How does a small protein hold on to a surface where grease and charge sit side by side? Our target, a DUF4145 domain-containing protein from Enterobacterales, presents a mostly helical site with isoleucines, a leucine and a loop tryptophan set among glutamates, lysine, arginine and serines. A binder has to cover the nonpolar groups without leaving the polar ones stripped of water and partners.

Here is the target: MVYNYHISTYPTQEQEEIRPTWFGETLNKDRQLYVIMNEMYIAFQNKSFILAAIGLRTIFDRTVEVLNIHPGYTLGQKVDILKEEGFIGETERSQLKIVTEAGNSAAHRTWAPNETEFKSLLVIIENFVMRTILKNEDIFKITEKLPAKYPRPPKKQE

And here is our starting design, a 64-residue minibinder of three helices: MTDEEEYADNFLRMLRLAGGLTGEEVIRFMRLLQSAGNDPAARRERLKEVLREMEEEIRRSAAQ

Co-folded model of the target and the binder:
Amino acid sequence: MVYNYHISTYPTQEQEEIRPTWFGETLNKDRQLYVIMNEMYIAFQNKSFILAAIGLRTIFDRTVEVLNIHPGYTLGQKVDILKEEGFIGETERSQLKIVTEAGNSAAHRTWAPNETEFKSLLVIIENFVMRTILKNEDIFKITEKLPAKYPRPPKKQE
Amino acid sequence: MTDEEEYADNFLRMLRLAGGLTGEEVIRFMRLLQSAGNDPAARRERLKEVLREMEEEIRRSAAQ
């Protein structure tokens, strides 16, 4: 029997089990976010936790950008603005700081989450994306593509 | 309980306790954990230390 070259052998079912059922909806909301999340899930499937943790930080940054928060703000500023604007509560604020700090440490190769830690951090990011991008009806009523960035943050002279 | 199961429970507990702390405190404790590096035994012991410190800070804040 001649083996026909066909790409049907890769494990689609495994990919579906890792990803939340709503993941496909992110494509309809923001293509860049969908691509970044897909790449993060691929890294997770391959047990590449350095790259996967960096992916969590990148997902956070893109989600913040979709919410019209200027990308030039620091991590702390972005999380504080999310809290002030009512996108997250106090518990999520603290937990998102842990997720993004883990990603920063992985990018600097000083520390990386193990699989156990990563799974917990992943849930935090997934809930963040779901509640702010997918379930927030006010954002989805605005059909125009919002500017990629806010004006530059006000200067603070110290 | 295995070392792996205990670690998983402790890490979830750290995430739960973080809700009772300021963002600056959370970053400080996360960096304390990270300073143990990647050695599994050192990381396990450091997480226990982090949990004790977080609980003390939460109790201190509640007493004010």
């Amino acid at each position: 029997m001649v083996y026909n070259y066909h790409i049907s052998t890769y494990p689609t079912q495994e990919q579906e089990e890792i990803r939340p059922t709503w993941f496909g909806e992110t494509l309809n909301k923001d293509r860049q976010l969908y691509v970044i999340m897909n790449e993060m899930y691929i890294a997770f499937q391959n047990k590449s936790f350095i790259l996967a943790a960096i992916g969590l930080r990148t997902i956070f940054d893109r989600t913040v950008e979709v919410l019209n928060i200027h990308p030039g703000y620091t991590l702390g500023q972005k999380v504080d603005i999310l809290k002030e604007e009512g996108f997250i509560g106090e518990t999520e604020r603290s937990q998102l700081k842990i997720v993004t700090e883990a990603g920063n440490s992985a990018a600097h190769r000083t520390w990386a989450p193990n699989e156990t830690e990563f799974k917990s951090l992943l849930v935090i990011i997934e809930n963040f994306v779901m509640r702010t991008i997918l379930k927030n009806e006010d954002i989805f009523k605005i059909t125009e593509k919002l500017p990629a960035k806010y004006p530059r943050p006000p200067k603070k002279q110290e | 309980m295995t070392d792996e199961e205990e670690y998983a429970d402790n890490f979830l507990r750290m995430l739960r306790l973080a809700g009772g702390l300021t963002g600056e405190e959370v970053i400080r404790f996360m960096r304390l954990l990270q300073s143990a590096g990647n050695d599994p035994a050192a990381r396990r012991e450091r997480l226990k230390e982090v949990l004790r410190e977080m609980e003390e800070e939460i109790r201190r804040s509640a007493a004010q």

Every structure is modelled, and every verdict on binding is a prediction drawn from that model, not a measurement. Each step edits the best design so far, which we call the template. Edits are always in the binder, and residues numbered above 64 belong to the target.

## Step 1: L12F

For L12F, we compute weaker binding to the target. The leucine, on helix 1, only grazes target S120, and the phenylalanine finds no lasting partner. So small a change in contact hardly explains the loss. We keep the starting design.

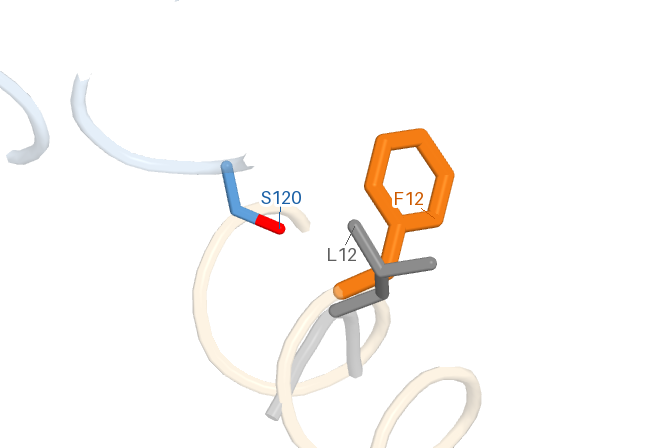
L12F beside target S120, with the old side chain in gray, the new one in orange and the target in blue. Throughout, dashed lines are the polar contacts of just the one model drawn; the description keeps to bonds found in a majority of the models.

## Step 2: L33F

With L33F in place, the binder is predicted to bind better. On helix 2, the leucine just reaches target W111, whereas the phenylalanine rests against both W111 and E117. A broad, flat ring probably fills space that leucine leaves open. This becomes the template.

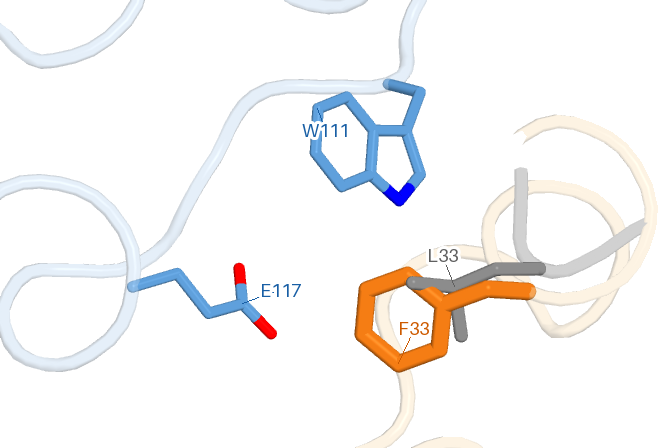
L33F with target W111 and E117.

## Step 3: R31K

After R31K, we expect affinity level with the template's. The arginine on helix 2 forms a salt bridge with target E101, but also sits near the positive R109. Lysine still touches E101 while shedding both the bridge and the like-charge approach, so the effects may cancel. The template keeps arginine.

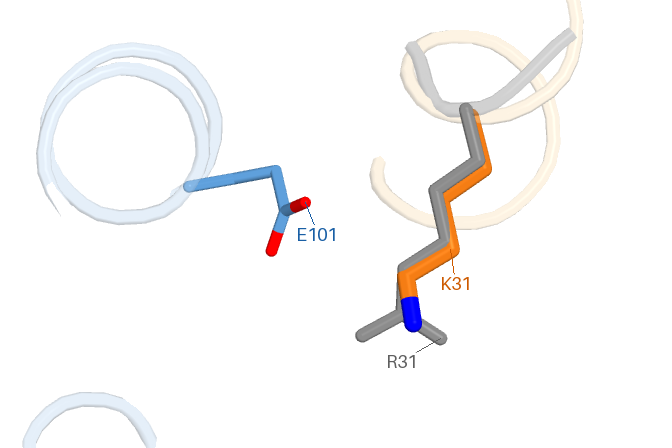
R31K with target E101.

## Step 4: G23E

Once G23E is made, the modelled grip is far looser than the template's. The glycine on helix 2 skims target R93 and K97, and glutamate makes salt bridges to both. But it also approaches the negative D80, and other contacts disappear: the L21 backbone hydrogen bond to S94, V26 against S94, and M30 against E101. The new bridges apparently come at the cost of the surrounding fit.

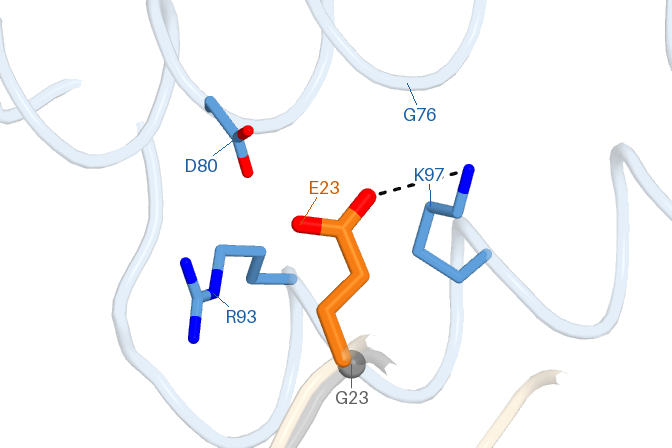
G23E with target G76, D80, R93 and K97.

## Step 5: A8H

Computed binding for A8H is much weaker. The alanine on helix 1 scarcely meets target T116, while histidine presses against it. Added contact doesn't explain a loss, though a bulky polar ring may be costly to accommodate here.

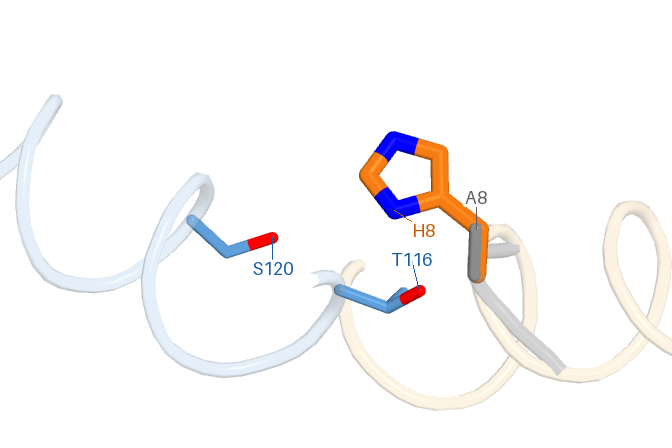
A8H with target T116 and S120.

## Step 6: V26A and I27V

With V26A and I27V together, the binder is predicted to bind about as well as before. Both shortened helix 2 side chains keep their target partners, S94 and I98 for position 26, and K97 and E101 for position 27. Binder M30 slips away from E101 and A102 with no evident net cost. The template stays as it is.

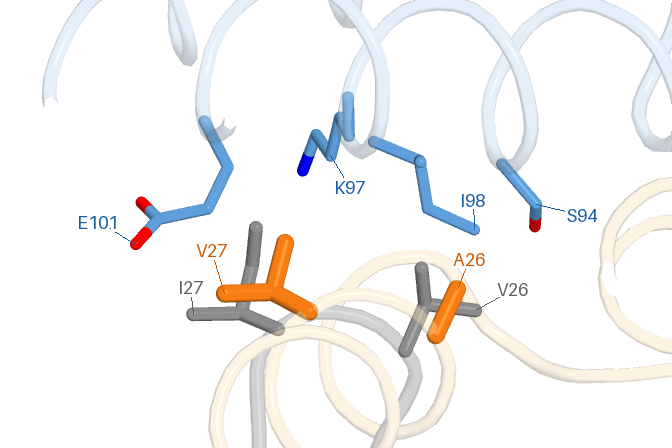
V26A and I27V with target S94, K97, I98 and E101.

## Step 7: L15N and R31N

After L15N and R31N, we expect a large loss in affinity. In the template, L15 on helix 1 lies against target I98, S120 and I124, and its backbone hydrogen-bonds to Q95, while R31 pairs with E101. The variant cannot be placed reliably on the target. Asparagine offers neither a greasy surface nor a positive charge, so either edit could contribute.

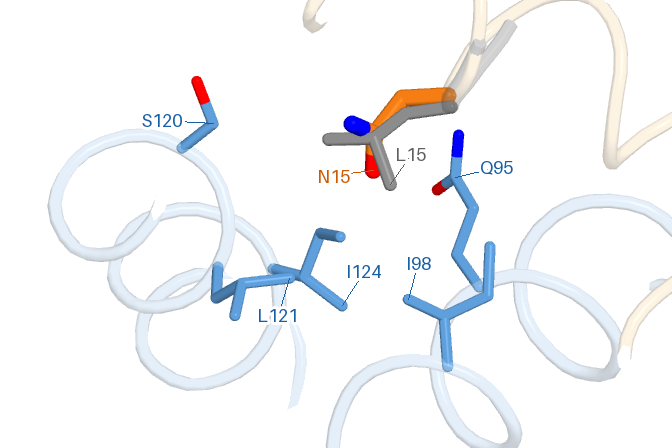
L15N, overlaid on the template's pose, with target Q95, I98, S120, L121 and I124.

## Step 8: A18Q

Once A18Q is made, the binder is predicted to hold far more loosely. This helix 1 alanine hydrogen-bonds to target S94 through its backbone. Glutamine has the same backbone, yet the model finds no convincing arrangement for the complex. Perhaps such a close approach leaves no room for a long side chain.

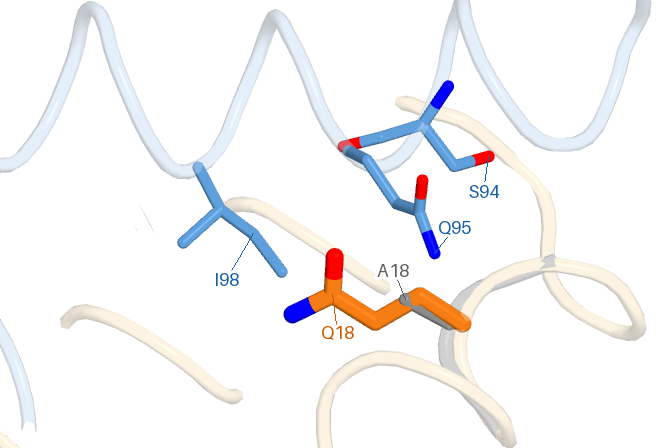
A18Q, overlaid on the template's pose, with target S94, Q95 and I98.

## Step 9: L15A and R43E

For L15A with R43E, the computation gives much weaker binding. R43, on helix 3, leans on target W111, hydrogen-bonds to the A112 backbone and forms a salt bridge with E117. The variant's placement is uncertain, but glutamate would plausibly repel E117, and alanine at 15 would cover less of I98 and I124. We cannot divide the blame.

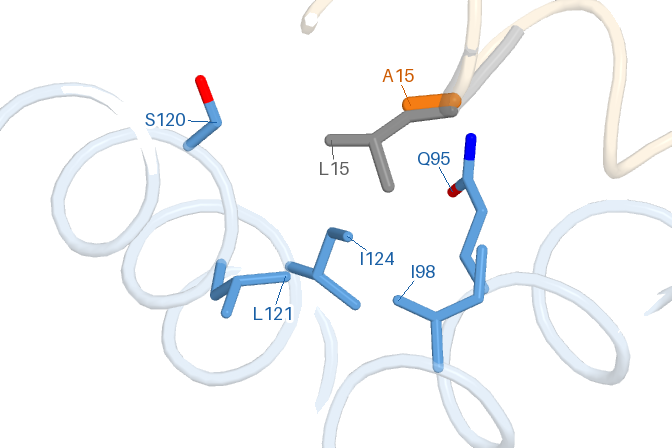
L15A, overlaid on the template's pose, with target Q95, I98, S120, L121 and I124.

## Step 10: I27V and M30F

With I27V and M30F in place, predicted binding improves. Valine keeps target K97 and lets go of E101. Phenylalanine meets the same residues as methionine did, I98, E101, A102 and W111, and its rigid ring may fit them more snugly. That is tempting, since I27V was part of a neutral pair earlier, but neither edit is tested alone. Both join L33F in the template.

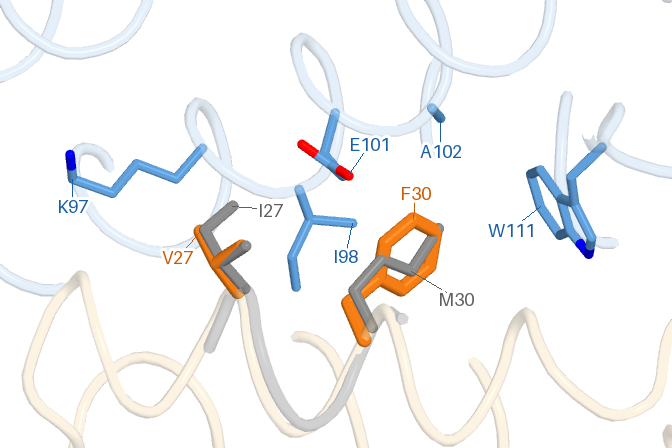
M30F and I27V with target K97, I98, E101, A102 and W111.

## Step 11: R31K

After R31K on this new template, expected affinity is again about the same. Lysine stays against target E101 without the salt bridge, which suggests that the bridge adds little overall. Arginine remains.

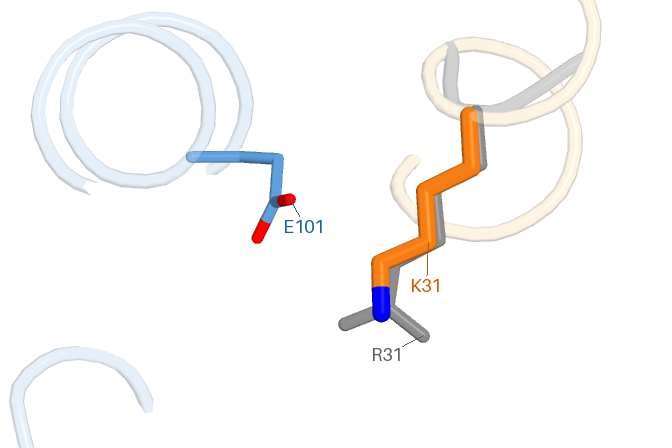
R31K beside target E101.

## Step 12: N38Q

Once N38Q is made, the modelled grip is about as tight as the template's. Either amide, sitting in a binder loop, only brushes target W111 and A112. The extra length seems to buy nothing, and we leave it out.

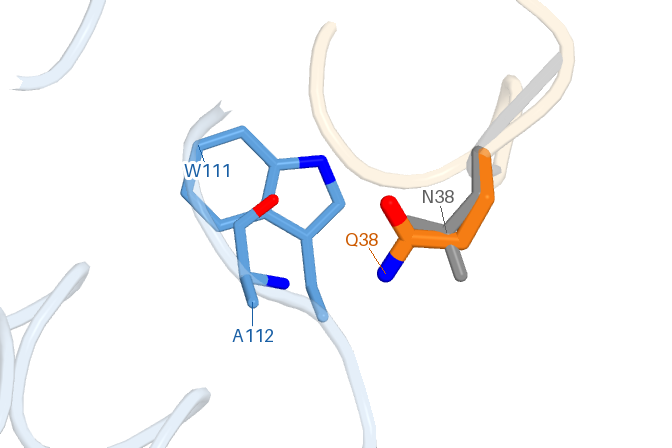
N38Q with target W111 and A112.

## Step 13: F11I and G19N

Computed binding for F11I with G19N is far weaker. Both sit on helix 1, where F11 covers target E117, S120 and L121, and G19 lightly meets E90, T91 and S94. The variant has no trustworthy structure to inspect. Losing the ring could hurt, and so could adding bulk at the glycine.

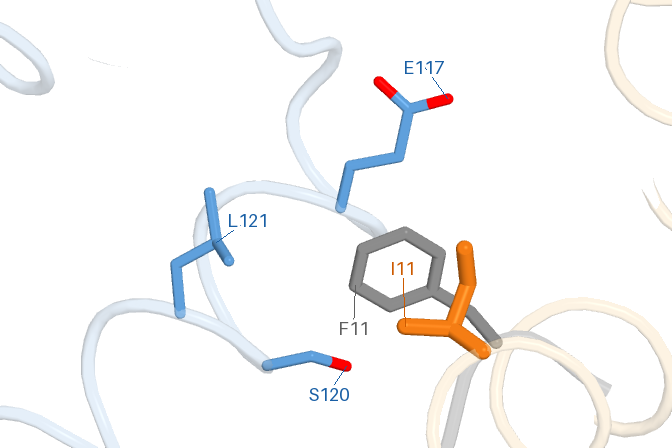
F11I with target E117, S120 and L121.

## Step 14: G19N

With G19N alone, the binder is still predicted to bind far worse. Asparagine settles against target T91, but the backbone hydrogen bonds from L15 to Q95 and from L21 to S94 vanish, and V26 leaves S94. The side chain seems to wedge the surfaces apart. This could account for the previous step, leaving the effect of F11I unknown.

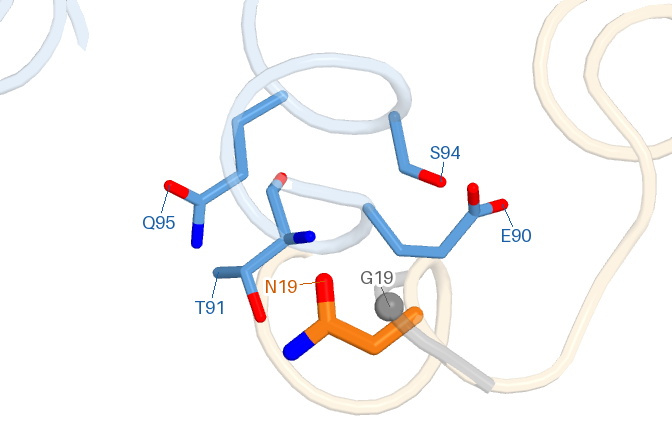
G19N with target E90, T91, S94 and Q95.

## Step 15: E4K and F30L

After E4K and F30L, expected affinity falls sharply. On helix 1, lysine loses the hydrogen bond that E4 makes to target T116. Leucine at 30 keeps I98 and E101 but no longer reaches A102 or W111. Packing of V26 on S94 and R31 on E101 also goes. Either edit, or both, could be responsible.

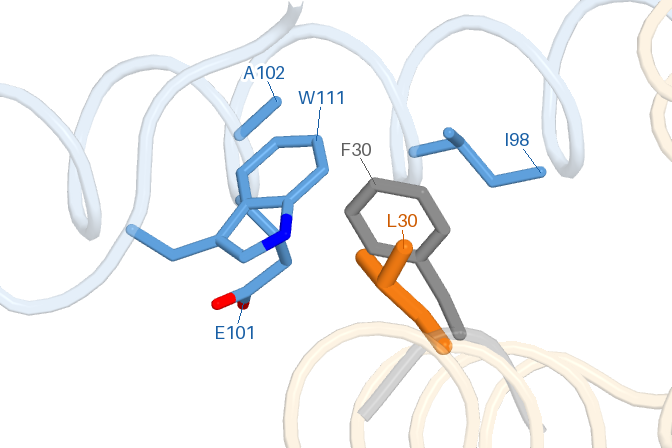
F30L with target I98, E101, A102 and W111.

## Step 16: L21D

Once L21D is made, the predicted hold is much looser. The backbone of this loop leucine hydrogen-bonds to target S94, and with aspartate the model cannot settle on a binding position. The leucine side chain may help shape the loop in a way that a short, charged one cannot.

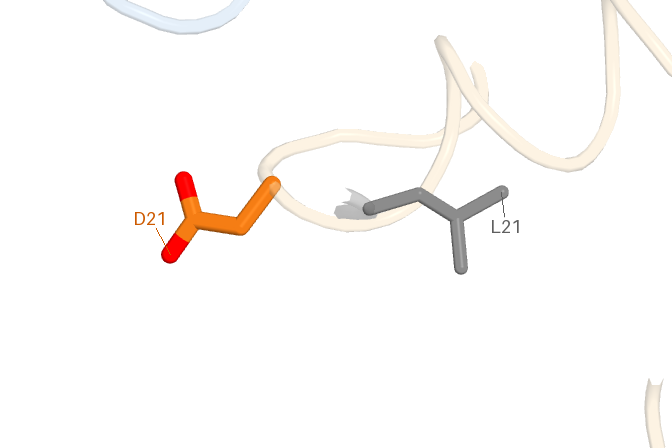
L21D, overlaid on the template's pose, with no target residue near enough to draw.

## Step 17: V26A and E53L

For V26A with E53L, we compute essentially unaltered binding. Alanine again keeps target S94 and I98, and neighbouring V27 picks up E101. Position 53, on helix 3, has no stable target contact in either form. Neither edit is carried forward.

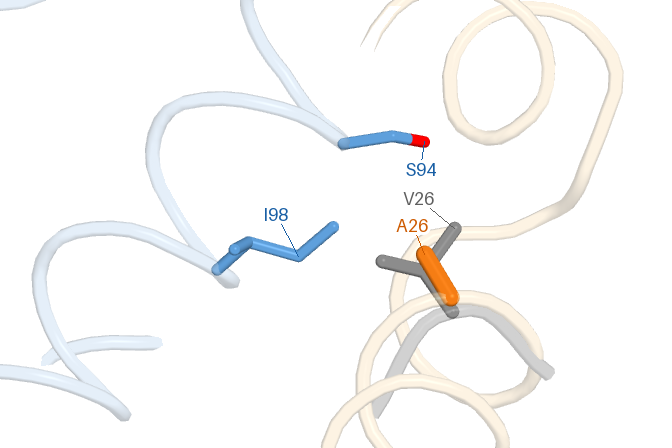
V26A with target S94 and I98.

## Step 18: F11Y

With F11Y in place, the binder is predicted to bind much worse. Tyrosine keeps target E117 and S120 but loses L121, and binder Y7 comes away from T116. The only addition is a hydroxyl, which probably sits poorly near the nonpolar L121 and displaces the ring.

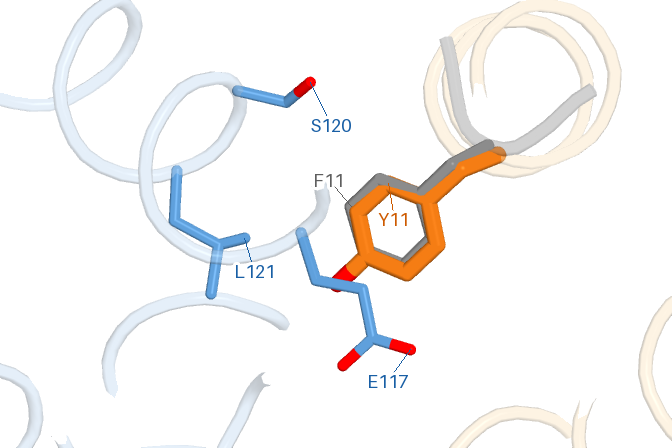
F11Y with target E117, S120 and L121.

## Step 19: L12H

After L12H, we expect roughly the template's affinity. Histidine turns a glancing contact with target S120 into a hydrogen bond, but that may simply replace bonds to water. We keep leucine.

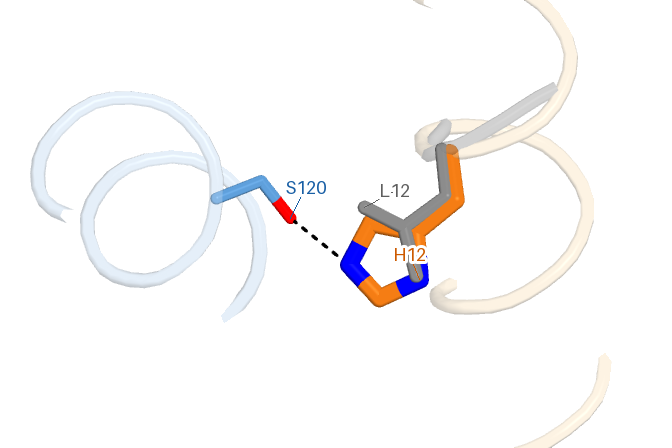
L12H with target S120.

## What this target wants

The best design carries I27V, M30F and L33F. It is predicted to bind far better than the start, with a confidently modelled interface.

Here is its sequence: MTDEEEYADNFLRMLRLAGGLTGEEVVRFFRLFQSAGNDPAARRERLKEVLREMEEEIRRSAAQ

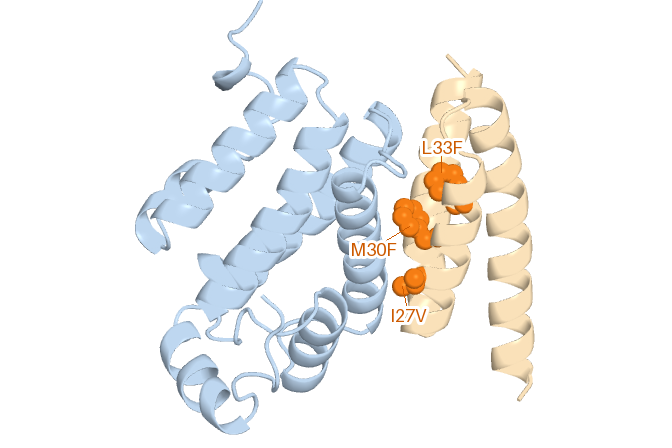
The final complex, with the target in pale blue, the binder in pale orange and the side chains changed by I27V, M30F and L33F as orange spheres.

The predictions favor aromatic rings on helix 2: F33 against target W111 and E117, and probably F30 spanning I98 to W111. On helix 1 they favor phenylalanine over tyrosine at 11. Nonpolar L15, positive R43 and hydrogen-bonding E4 look worth keeping, although each changes only alongside another edit. Y7 and Q34 supply further hydrogen bonds, to E117 and S105, but go untested.

Around target S94, where the binder's backbone makes the hydrogen bonds, the predictions favor small residues at 18, 19 and 23, and leucine at 21. They allow more freedom at 26, 38 and 53, and accept lysine at 31. So avoid bulk or negative charge around that close approach, keep the packing rings nonpolar, and judge any new salt bridge or hydrogen bond by what it displaces.